# Shaping a nanobody against a pyocin immunity protein

The target is a pyocin immunity protein from Vibrionaceae, possibly a single domain of it.

Target sequence: MNYLDFIGCTYQDLVKNPKFAALITGNVPSTMDGYTEEFYIRTFDNGLEFQFDANSSVLKLIVATNPNFFMGDLKNISSKELVHQMMGKPVESMLEKKVPVLGVVGAWDKYKSVNGHAIQVLYEVGSAKVKSVFYR

Starting nanobody: ELQLVESGGGLVQAGGSLTVSCAASGFTFSRYTMGWSRQAPGKERELVAYILRDGSTYYEDTVKGRFTISRDNAKNTLYLQMNSLKPEDTAMYYCARFHGKYPELLYWGQGTQVTVSG

Folding the sequences together gives this model.
């Protein structure tokens, strides 16, 4: 299932889409304290999060945390070794780093899709296990 | 739409000073942590300074005491004043905005080149 087509759509249009509506059934949009320029909604199973611009209501970011929701060559891939094998050399990478006030930020690799979407694979702190994939 | 446009880069002699600027648009500038990163040829990109919403600043050890990050929320502009420049400071300097929820997500500008000779 390819959720990338939702990026660029408005929340108002997406809630009319049966596929999106089924994913979010039982959940409501939320905001983060102090960040009123974005709102988000998670799927019922918490495997996906959709983040929207509050002013335009346009979907800007998809966060996948369950490997079953990883898209394309990343589907069901949960280790850095396999990510590199399937996706090749990243266009940009960051090692795990302690950032004052922000805490320990996990390592990540960035790729680009054929359609120009940024794909960022975040690894668990202290391991090579995939924690999340960011799509934007 | 989010845009970050860096300017003010150039060629400067070792020991000299330079200020780079970043014009931000498409978001409420004052609500986000902002930063400067740099990338030298053949090196990984590194975050060298950042400034929080409350104005608190943080620096990498290699630039601490020589570089000053600041922001002008009224002009939606981020600054990096670089003093006592060294050849190893030669890099492309990128303006960065942190994501509000995910510190791993950064949004970059196109960069401005700083070259320190001598």
């Amino acid at each position: 299932m390819n959720y990338l087509d939702f990026i660029g759509c408005t929340y108002q249009d997406l809630v009319k889409n049966p596929k999106f509506a089924a994913l979010i059934t039982g959940n409501v949009p939320s905001t983060m304290d102090g960040y009123t320029e974005e709102f988000y909604i998670r799927t019922f199973d918490n495997g996906l999060e959709f983040q929207f611009d509050a002013n335009s209501s346009v979907l800007k970011l998809i966060v996948a945390t369950n490997p079953n929701f990883f898209m394309g060559d990343l589907k069901n891939i949960s280790s850095k070794e396999l990510v590199h094998q399937m996706m090749g050399k990243p266009v940009e990478s960051m090692l795990e780093k302690k950032v004052p006030v922000l805490g320990v930020v996990g390592a990540w690799d960035k790729y680009k899709s054929v359609n120009g979407h940024a794909i960022q694979v975040l690894y668990e702190v202290g391991s090579a296990k995939v924690k999340s994939v960011f799509y934007r | 739409e989010l845009q970050l446009v860096e300017s003010g880069g150039g060629l400067v002699q070792a020991g000299g000073s330079l200020t780079v600027s970043c014009a931000a648009s498409g978001f409420t500038f004052s609500r986000y942590t902002m930063g400067w990163s740099r990338q030298a040829p053949g090196k990984e990109r590194e975050l060298v300074a950042y400034i929080l919403r409350d104005g608190s600043t943080y620096y990498e050890d290699t630039v601490k005491g020589r570089f000053t990050i600041s922001r002008d929320n009224a002009k939606n502009t981020l600054y990096l004043q670089m003093n006592s420049l060294k050849p190893e400071d030669t890099a492309m300097y990128y303006c960065a905005r942190f994501h509000g929820k995910y510190p791993e997500l950064l949004y970059w500008g196109q960069g401005t080149q700083v070259t320190v000779s001598g």

The target site spans strands bearing Glu38, Arg42, Glu49, Gln51, Leu61, Val63, Phe134 and Arg136, and loops around Tyr35 and Pro100. Numbering is sequential along each chain and follows no antibody scheme. Every structure and outcome here comes from computational prediction, with nothing measured in a lab. Each mutant is compared with the parent sequence, the best design so far.

## 1. F29V+G100S+K101F

In the binder's CDR3 loop, Gly100 grazes target Met32 and Tyr35, while Lys101 touches Met32 and forms a salt bridge with Glu49. CDR1's Phe29 has no steady target contact. Is a ring worth a salt bridge?

Result: Predicted binding is improved, and this becomes the parent sequence. Ser100 hydrogen-bonds to target Tyr35 and Glu38, Phe101 lies against Met32, Tyr35 and Gln51, and Val29 stays out of contact. A closer fit around Tyr35 may explain the gain, though no swap is isolated.

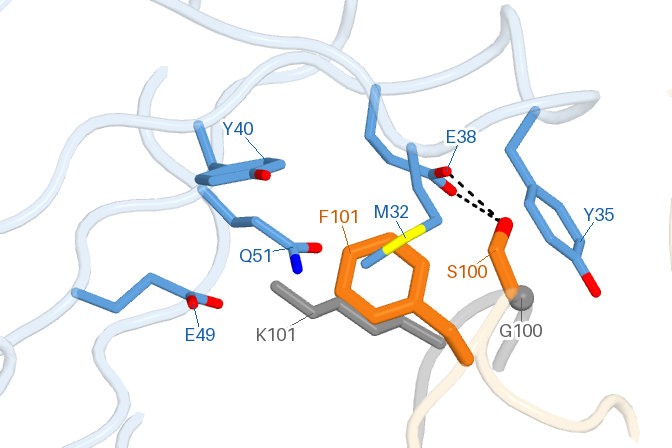
K101F and G100S near target Met32, Tyr35, Glu38 and Glu49, with old side chains gray, new ones orange and target residues blue. These views use one predicted model apiece and draw its polar contacts as dashes; the text counts only contacts that most of the models share.

## 2. Y50P+L105F

CDR2's Tyr50 rests on target Val99 and Leu102 and hydrogen-bonds to the Pro100 backbone. CDR3's Leu105 sits against target Leu61 and Phe134. How do proline and phenylalanine suit these nonpolar patches?

Result: The mutant comes out behind in the prediction. Pro50 only brushes target Pro100, and Phe105 trades leucine's packing for a backbone hydrogen bond to Gln120. Lost nonpolar contact at either patch could be responsible.

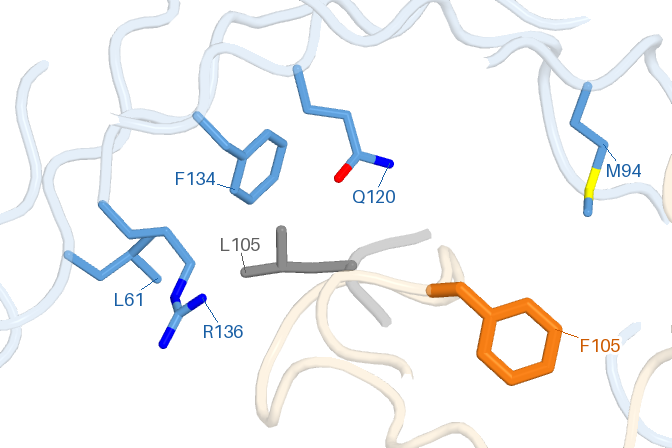
L105F beside target Leu61, Gln120 and Phe134.

## 3. V29F+F101K

Binder Val29 lies off the interface, while Phe101 touches target Met32, Tyr35 and Gln51. What happens when both revert and Ser100 stays?

Result: Predicted binding is reduced. Lys101 regains the salt bridge to target Glu49 but sits near the positive Arg42, which may offset it. Phe101, Val29 or both therefore contribute something beyond Ser100.

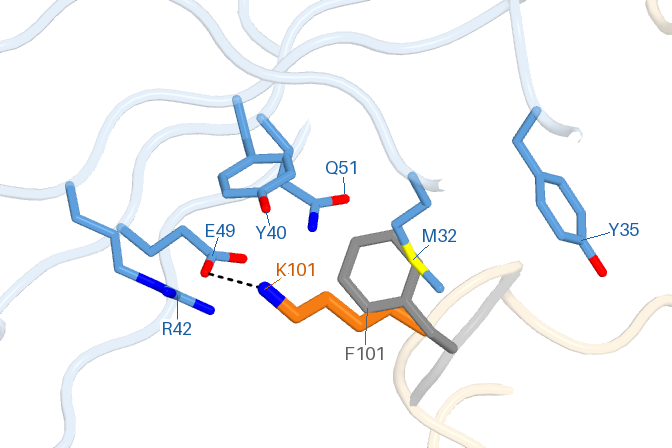
F101K among target Met32, Tyr35, Arg42 and Glu49.

## 4. H99Y+S100L+E104D

In CDR3, His99 hydrogen-bonds to target Gln51, and Ser100 to Tyr35 and Glu38. Binder Glu104 touches target Val105 and Leu122, with a backbone hydrogen bond to Gln120. What comes of two larger side chains and a shorter one?

Result: The mutant falls far behind in the prediction, with no reliable placement on the target and so no contacts to interpret. Leucine lacks serine's hydroxyl, one possible cause among several.

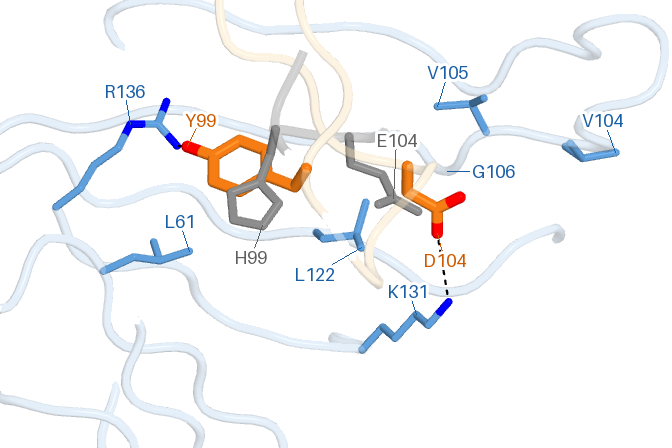
E104D and H99Y with target Leu61, Val105 and Leu122.

## 5. S100V+Y102V

Binder Ser100 engages target Tyr35 and Glu38. Nearby in CDR3, Tyr102 hydrogen-bonds to target Glu49 and leans on Val63 and Phe134. How does valine serve in both places?

Result: Predicted binding is greatly reduced, and the binding geometry is uncertain. Both hydroxyls and an aromatic ring are gone, so polar and nonpolar contacts plausibly suffer together.

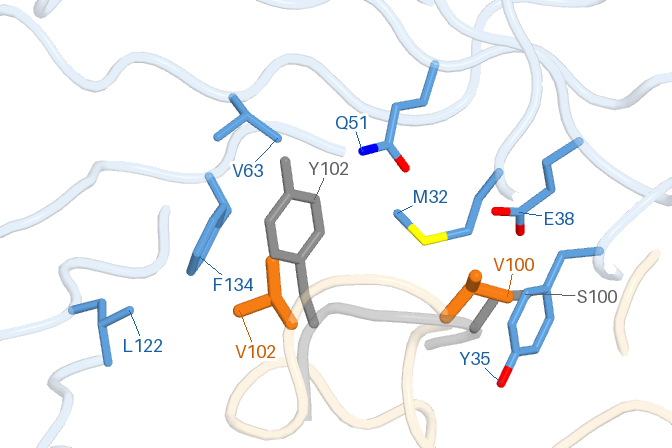
Y102V and S100V with target Tyr35, Glu38, Val63 and Phe134.

## 6. R53M+L105Q

CDR2's Arg53 hydrogen-bonds to the target's Gly34 backbone and touches Tyr35, while binder Leu105 covers Leu61 and Phe134. What if the first turns nonpolar and the second polar?

Result: This pair comes out far behind, and the prediction settles on no dependable arrangement. Methionine cannot donate arginine's hydrogen bond, and glutamine probably suits the greasy patch poorly.

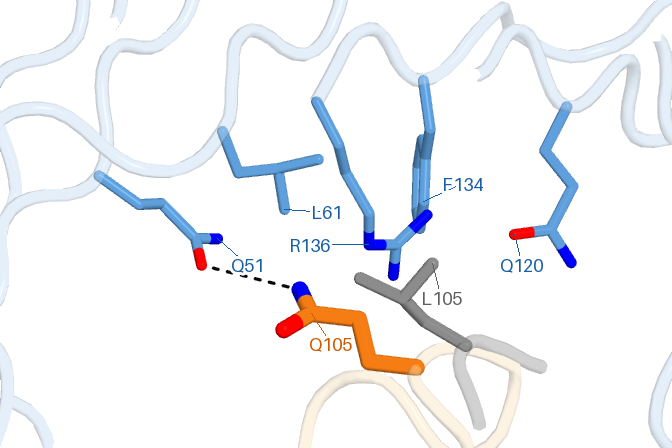
L105Q near target Leu61, Phe134 and Arg136.

## 7. S100G+Y102R

Binder Ser100 hydrogen-bonds to target Tyr35 and Glu38, and Tyr102 spans Glu49, Val63 and Phe134. With glycine back at 100, does Glu49 prefer a positive partner?

Result: Predicted binding is reduced. Arg102 forms the salt bridge and still reaches target Val63 and Phe134, but approaches Arg42. Gly100 keeps only the backbone bond to Tyr35. Charge repulsion or the missing serine hydroxyl may outweigh the new pairing.

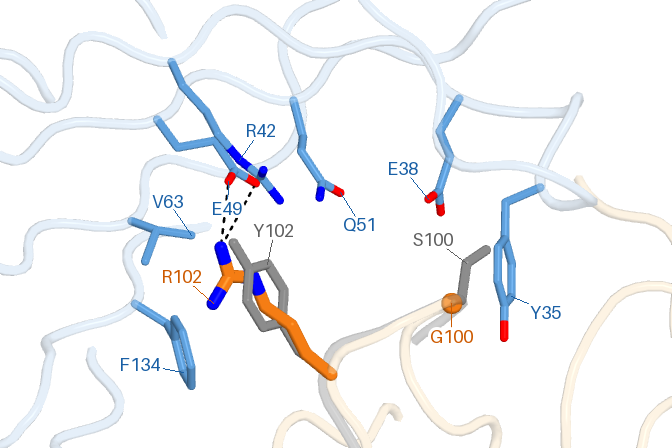
Y102R and S100G with target Tyr35, Glu38, Arg42 and Glu49.

## 8. H99Y+L106Q

Binder His99 hydrogen-bonds to target Gln51, and CDR3's Leu106 holds Arg136 through its backbone. How much do these side chains matter?

Result: The prediction puts the mutant behind. Gln106 preserves the backbone bond, whereas Tyr99 loses the bond to target Gln51 and rests against Leu61 and Arg136. That makes H99Y the likelier cause, without proving it.

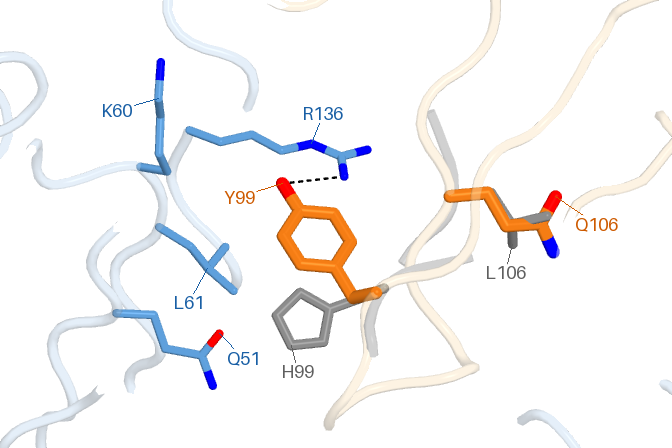
H99Y and L106Q beside target Gln51, Leu61 and Arg136.

## 9. Y58S+L106F

CDR2's Tyr58 lies against target Val101, and binder Leu106 makes its backbone bond to Arg136. What follows from removing a ring in one loop and adding one in another?

Result: Predicted binding is reduced. Ser58 only skims target Pro100, and Phe106 scarcely meets Arg136. Each position gives up its earlier interaction, and either loss could matter.

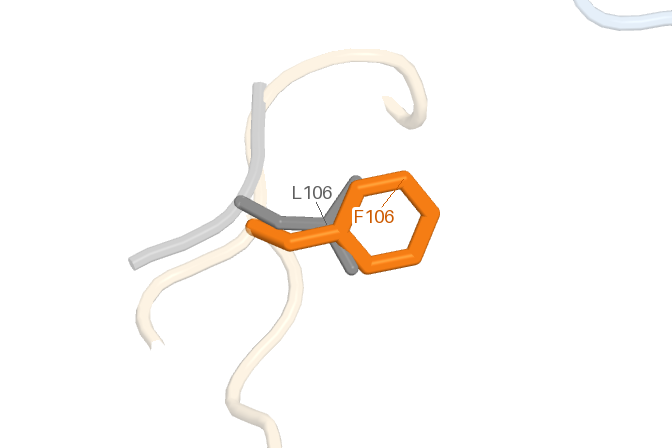
L106F, with no target residue near enough to draw.

## 10. Y50N+Y58K+S100T

Binder Tyr50 and Tyr58 line the target stretch from Val99 to Leu102, while Ser100 engages Tyr35 and Glu38. How do nonaromatic polar residues fare, alongside an extra methyl at 100?

Result: They come out behind in the prediction. Asn50 and Lys58 both touch target Val101, but Tyr50's contacts disappear. Thr100 keeps the Glu38 bond and loses the backbone bond to Tyr35. The tyrosines probably cover their nonpolar stretch better, though threonine may share the blame.

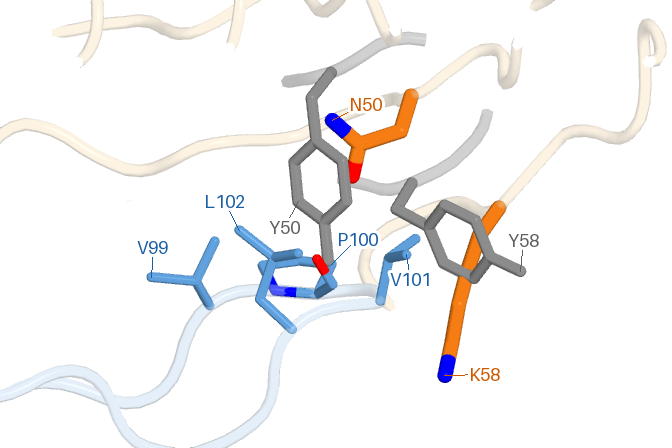
Y50N and Y58K along target Val99, Pro100, Val101 and Leu102.

## 11. R31L+T33I

In CDR1, Arg31 hydrogen-bonds to target Thr36 and forms a salt bridge with Glu37, while Thr33 has no lasting contact. What do two hydrophobic swaps do here?

Result: The mutant comes out ahead in the prediction and becomes the parent sequence. Leu31 rests on target Glu37, and Ile33 grazes Leu102. Binder Tyr32, Arg53 and Phe101 gain contact with target Tyr35, Gly34 and Glu49, respectively. Better seating of the loops may repay the lost polar bonds.

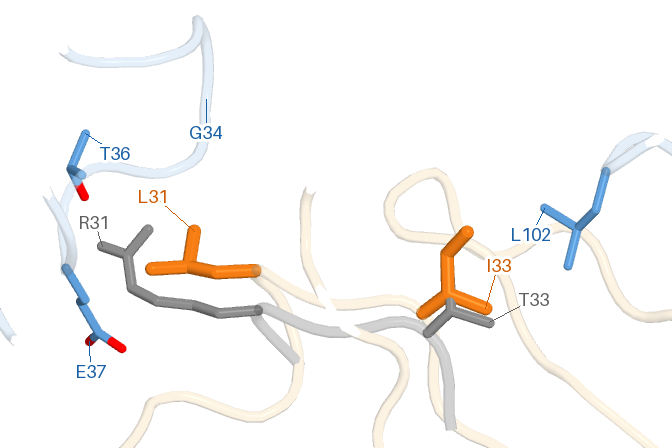
R31L and T33I with target Thr36, Glu37 and Leu102.

## 12. T28S+H99Y

CDR1's Thr28 hydrogen-bonds to target Glu37 through backbone and side chain. Binder His99 bonds to Gln51 and touches Leu61. What is the effect of dropping a methyl and enlarging a ring?

Result: Predicted binding is sharply reduced. Ser28 lets go of target Glu37 despite keeping a hydroxyl, and Tyr99 touches Gln51 and Leu61 without the hydrogen bond. Losing polar anchors in separate loops may explain the large drop.

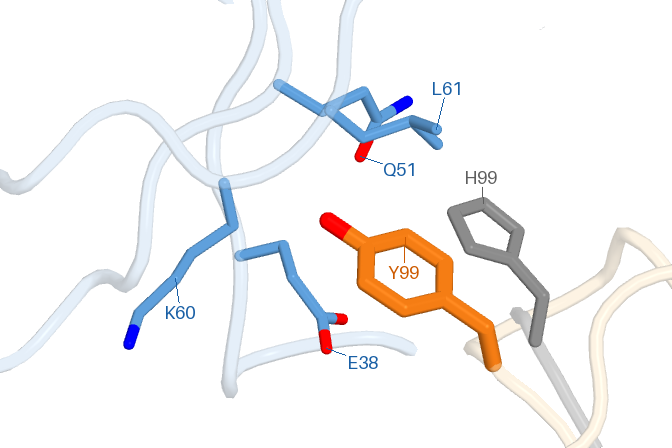
H99Y near target Glu38, Gln51 and Leu61.

## 13. V29F+L31R+F101K

Binder Val29 remains out of contact, Leu31 touches target Glu37, and Phe101 now meets Met32, Tyr40 and Glu49. How do the starting residues perform in this setting?

Result: They come out behind in the prediction. Arg31 hydrogen-bonds along target Gly34 to Thr36, but binder Arg53 loses its hold on Gly34. Lys101 again pairs with Glu49 close to Arg42. As in mutant 3, that like charge is a plausible liability.

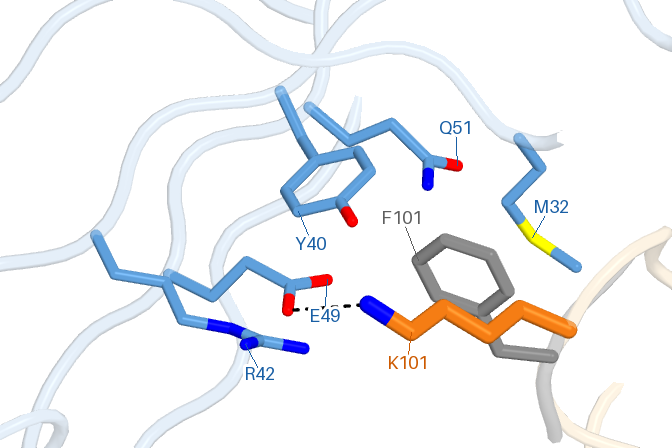
F101K with target Met32, Tyr40, Arg42 and Glu49.

## 14. H99Y+S100G+Y102R

Binder His99, Ser100 and Tyr102 hydrogen-bond to target Gln51, Glu38 and Glu49, respectively, and Tyr102 also covers Val63 and Phe134. What happens when all three change?

Result: The mutant lands far behind in the prediction. Tyr99 does bond to target Gln51 here, so loss of that bond cannot explain every H99Y setback. Gly100 loses Glu38, and Arg102 pairs with Glu49 beside Arg42 while leaving Val63 and Phe134. These costs probably accumulate.

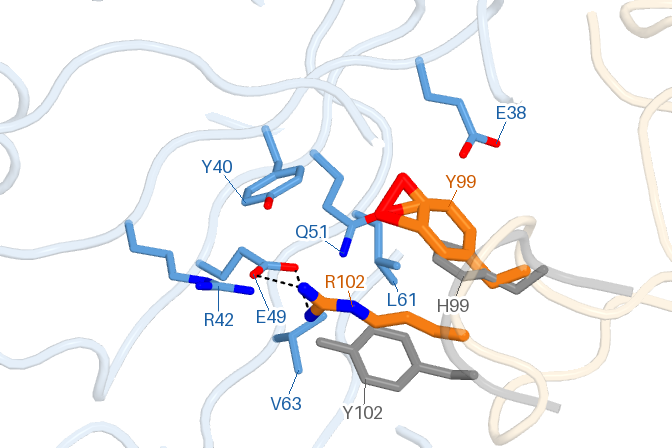
Y102R and H99Y among target Arg42, Glu49, Gln51 and Val63.

## 15. Y32I+Y50T+L105W

CDR1's Tyr32 touches target Tyr35 and hydrogen-bonds to Glu38. Binder Tyr50 holds Val99 and Pro100, and Leu105 meets Leu61 and Phe134. How does trading two tyrosines for a tryptophan elsewhere play out?

Result: Predicted binding is greatly reduced, leaving no trustworthy geometry to inspect. Lost tyrosine contacts or excess bulk at 105 are reasonable guesses.

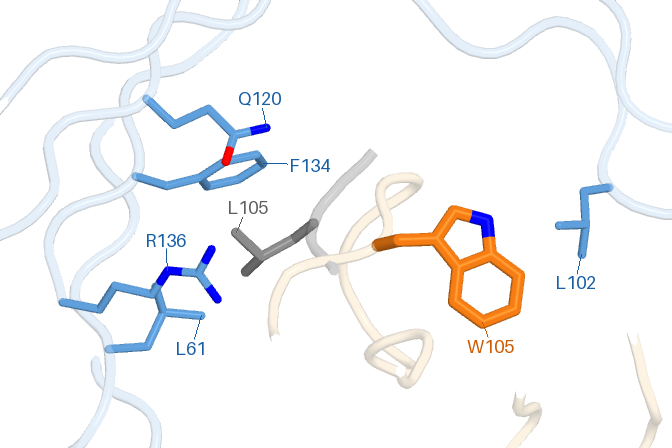
L105W, laid onto the parent sequence's pose, with target Leu61, Gln120 and Phe134.

## 16. P103V+Y107W

In CDR3, Pro103 touches target Val105, and Tyr107 lies against Arg136. What do a freer backbone and a broader ring bring?

Result: Predicted binding is improved, and both swaps enter the parent sequence. Trp107 stays on target Arg136, while Val103 only brushes Leu102 and Val105. The contacts do not explain the gain, although tryptophan is generally a good partner for arginine's flat, charged group.

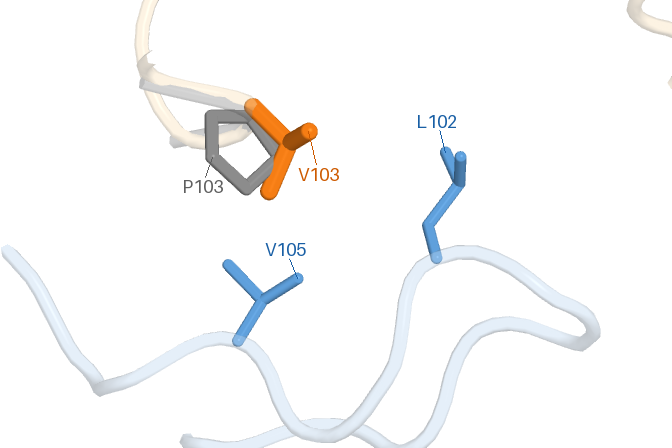
P103V beside target Leu102 and Val105.

## 17. Y102R+L105Q

Binder Tyr102 engages target Glu49, Val63 and Phe134, while Leu105 touches Leu61, Phe134 and Arg136. How does this surface receive more polar partners?

Result: The mutant comes out far behind in the prediction. Arg102 pairs with target Glu49 near Arg42 but loses the nonpolar contacts, and Gln105 retains only Phe134. Binder His99 and Ser100 also lose their bonds to Gln51 and Glu38, suggesting that the disturbance spreads along CDR3.

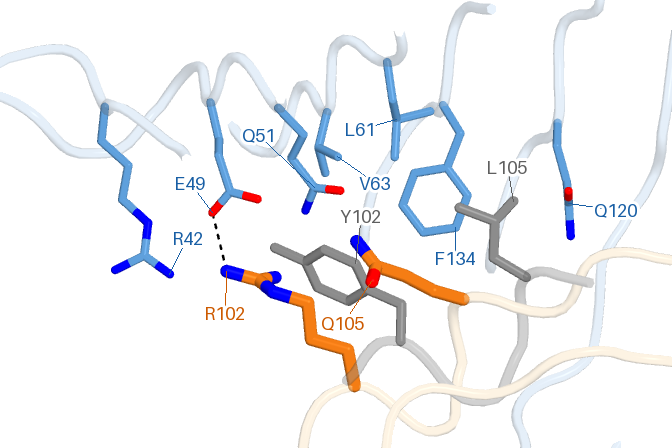
Y102R and L105Q with target Arg42, Glu49, Leu61 and Phe134.

## What does this target want?

The best design is mutant 16, which carries F29V+R31L+T33I+G100S+K101F+P103V+Y107W and comes out far ahead of the start, with a confidently predicted interface.

Final sequence: ELQLVESGGGLVQAGGSLTVSCAASGFTVSLYIMGWSRQAPGKERELVAYILRDGSTYYEDTVKGRFTISRDNAKNTLYLQMNSLKPEDTAMYYCARFHSFYVELLWWGQGTQVTVSG

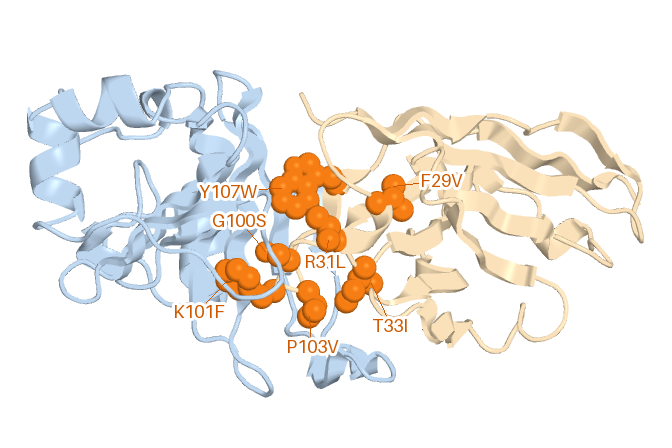
The whole final complex, with the target pale blue, the binder pale orange and side chains that differ from the start as orange spheres.

The predictions favor a CDR3 that combines uncharged hydrogen bonders with well-fitted nonpolar side chains, though every swap comes with others, so single-position preferences are inferences. Binder His99 serves target Gln51, and a small hydroxyl at 100 fits beside Tyr35 and Glu38. Binder Phe101 covers Met32, Tyr102 both bonds to Glu49 and covers Val63 and Phe134, and Leu105 fits Leu61 and Phe134. Target Arg136 takes the binder's backbone at 106 and an aromatic ring at 107.

Around this core, the favored designs keep binder Tyr50 and Tyr58 on the target's Val99 to Leu102 stretch, Arg53 on the Gly34 backbone, and Thr28 and Leu31 against Glu37.

The predictions disfavor mutants that remove the CDR2 tyrosines, put tyrosine at 99, replace Ser100, or make position 105 polar or aromatic. They also disfavor those with a positive charge at binder 101 or 102, where a salt bridge to target Glu49 comes with Arg42 close by.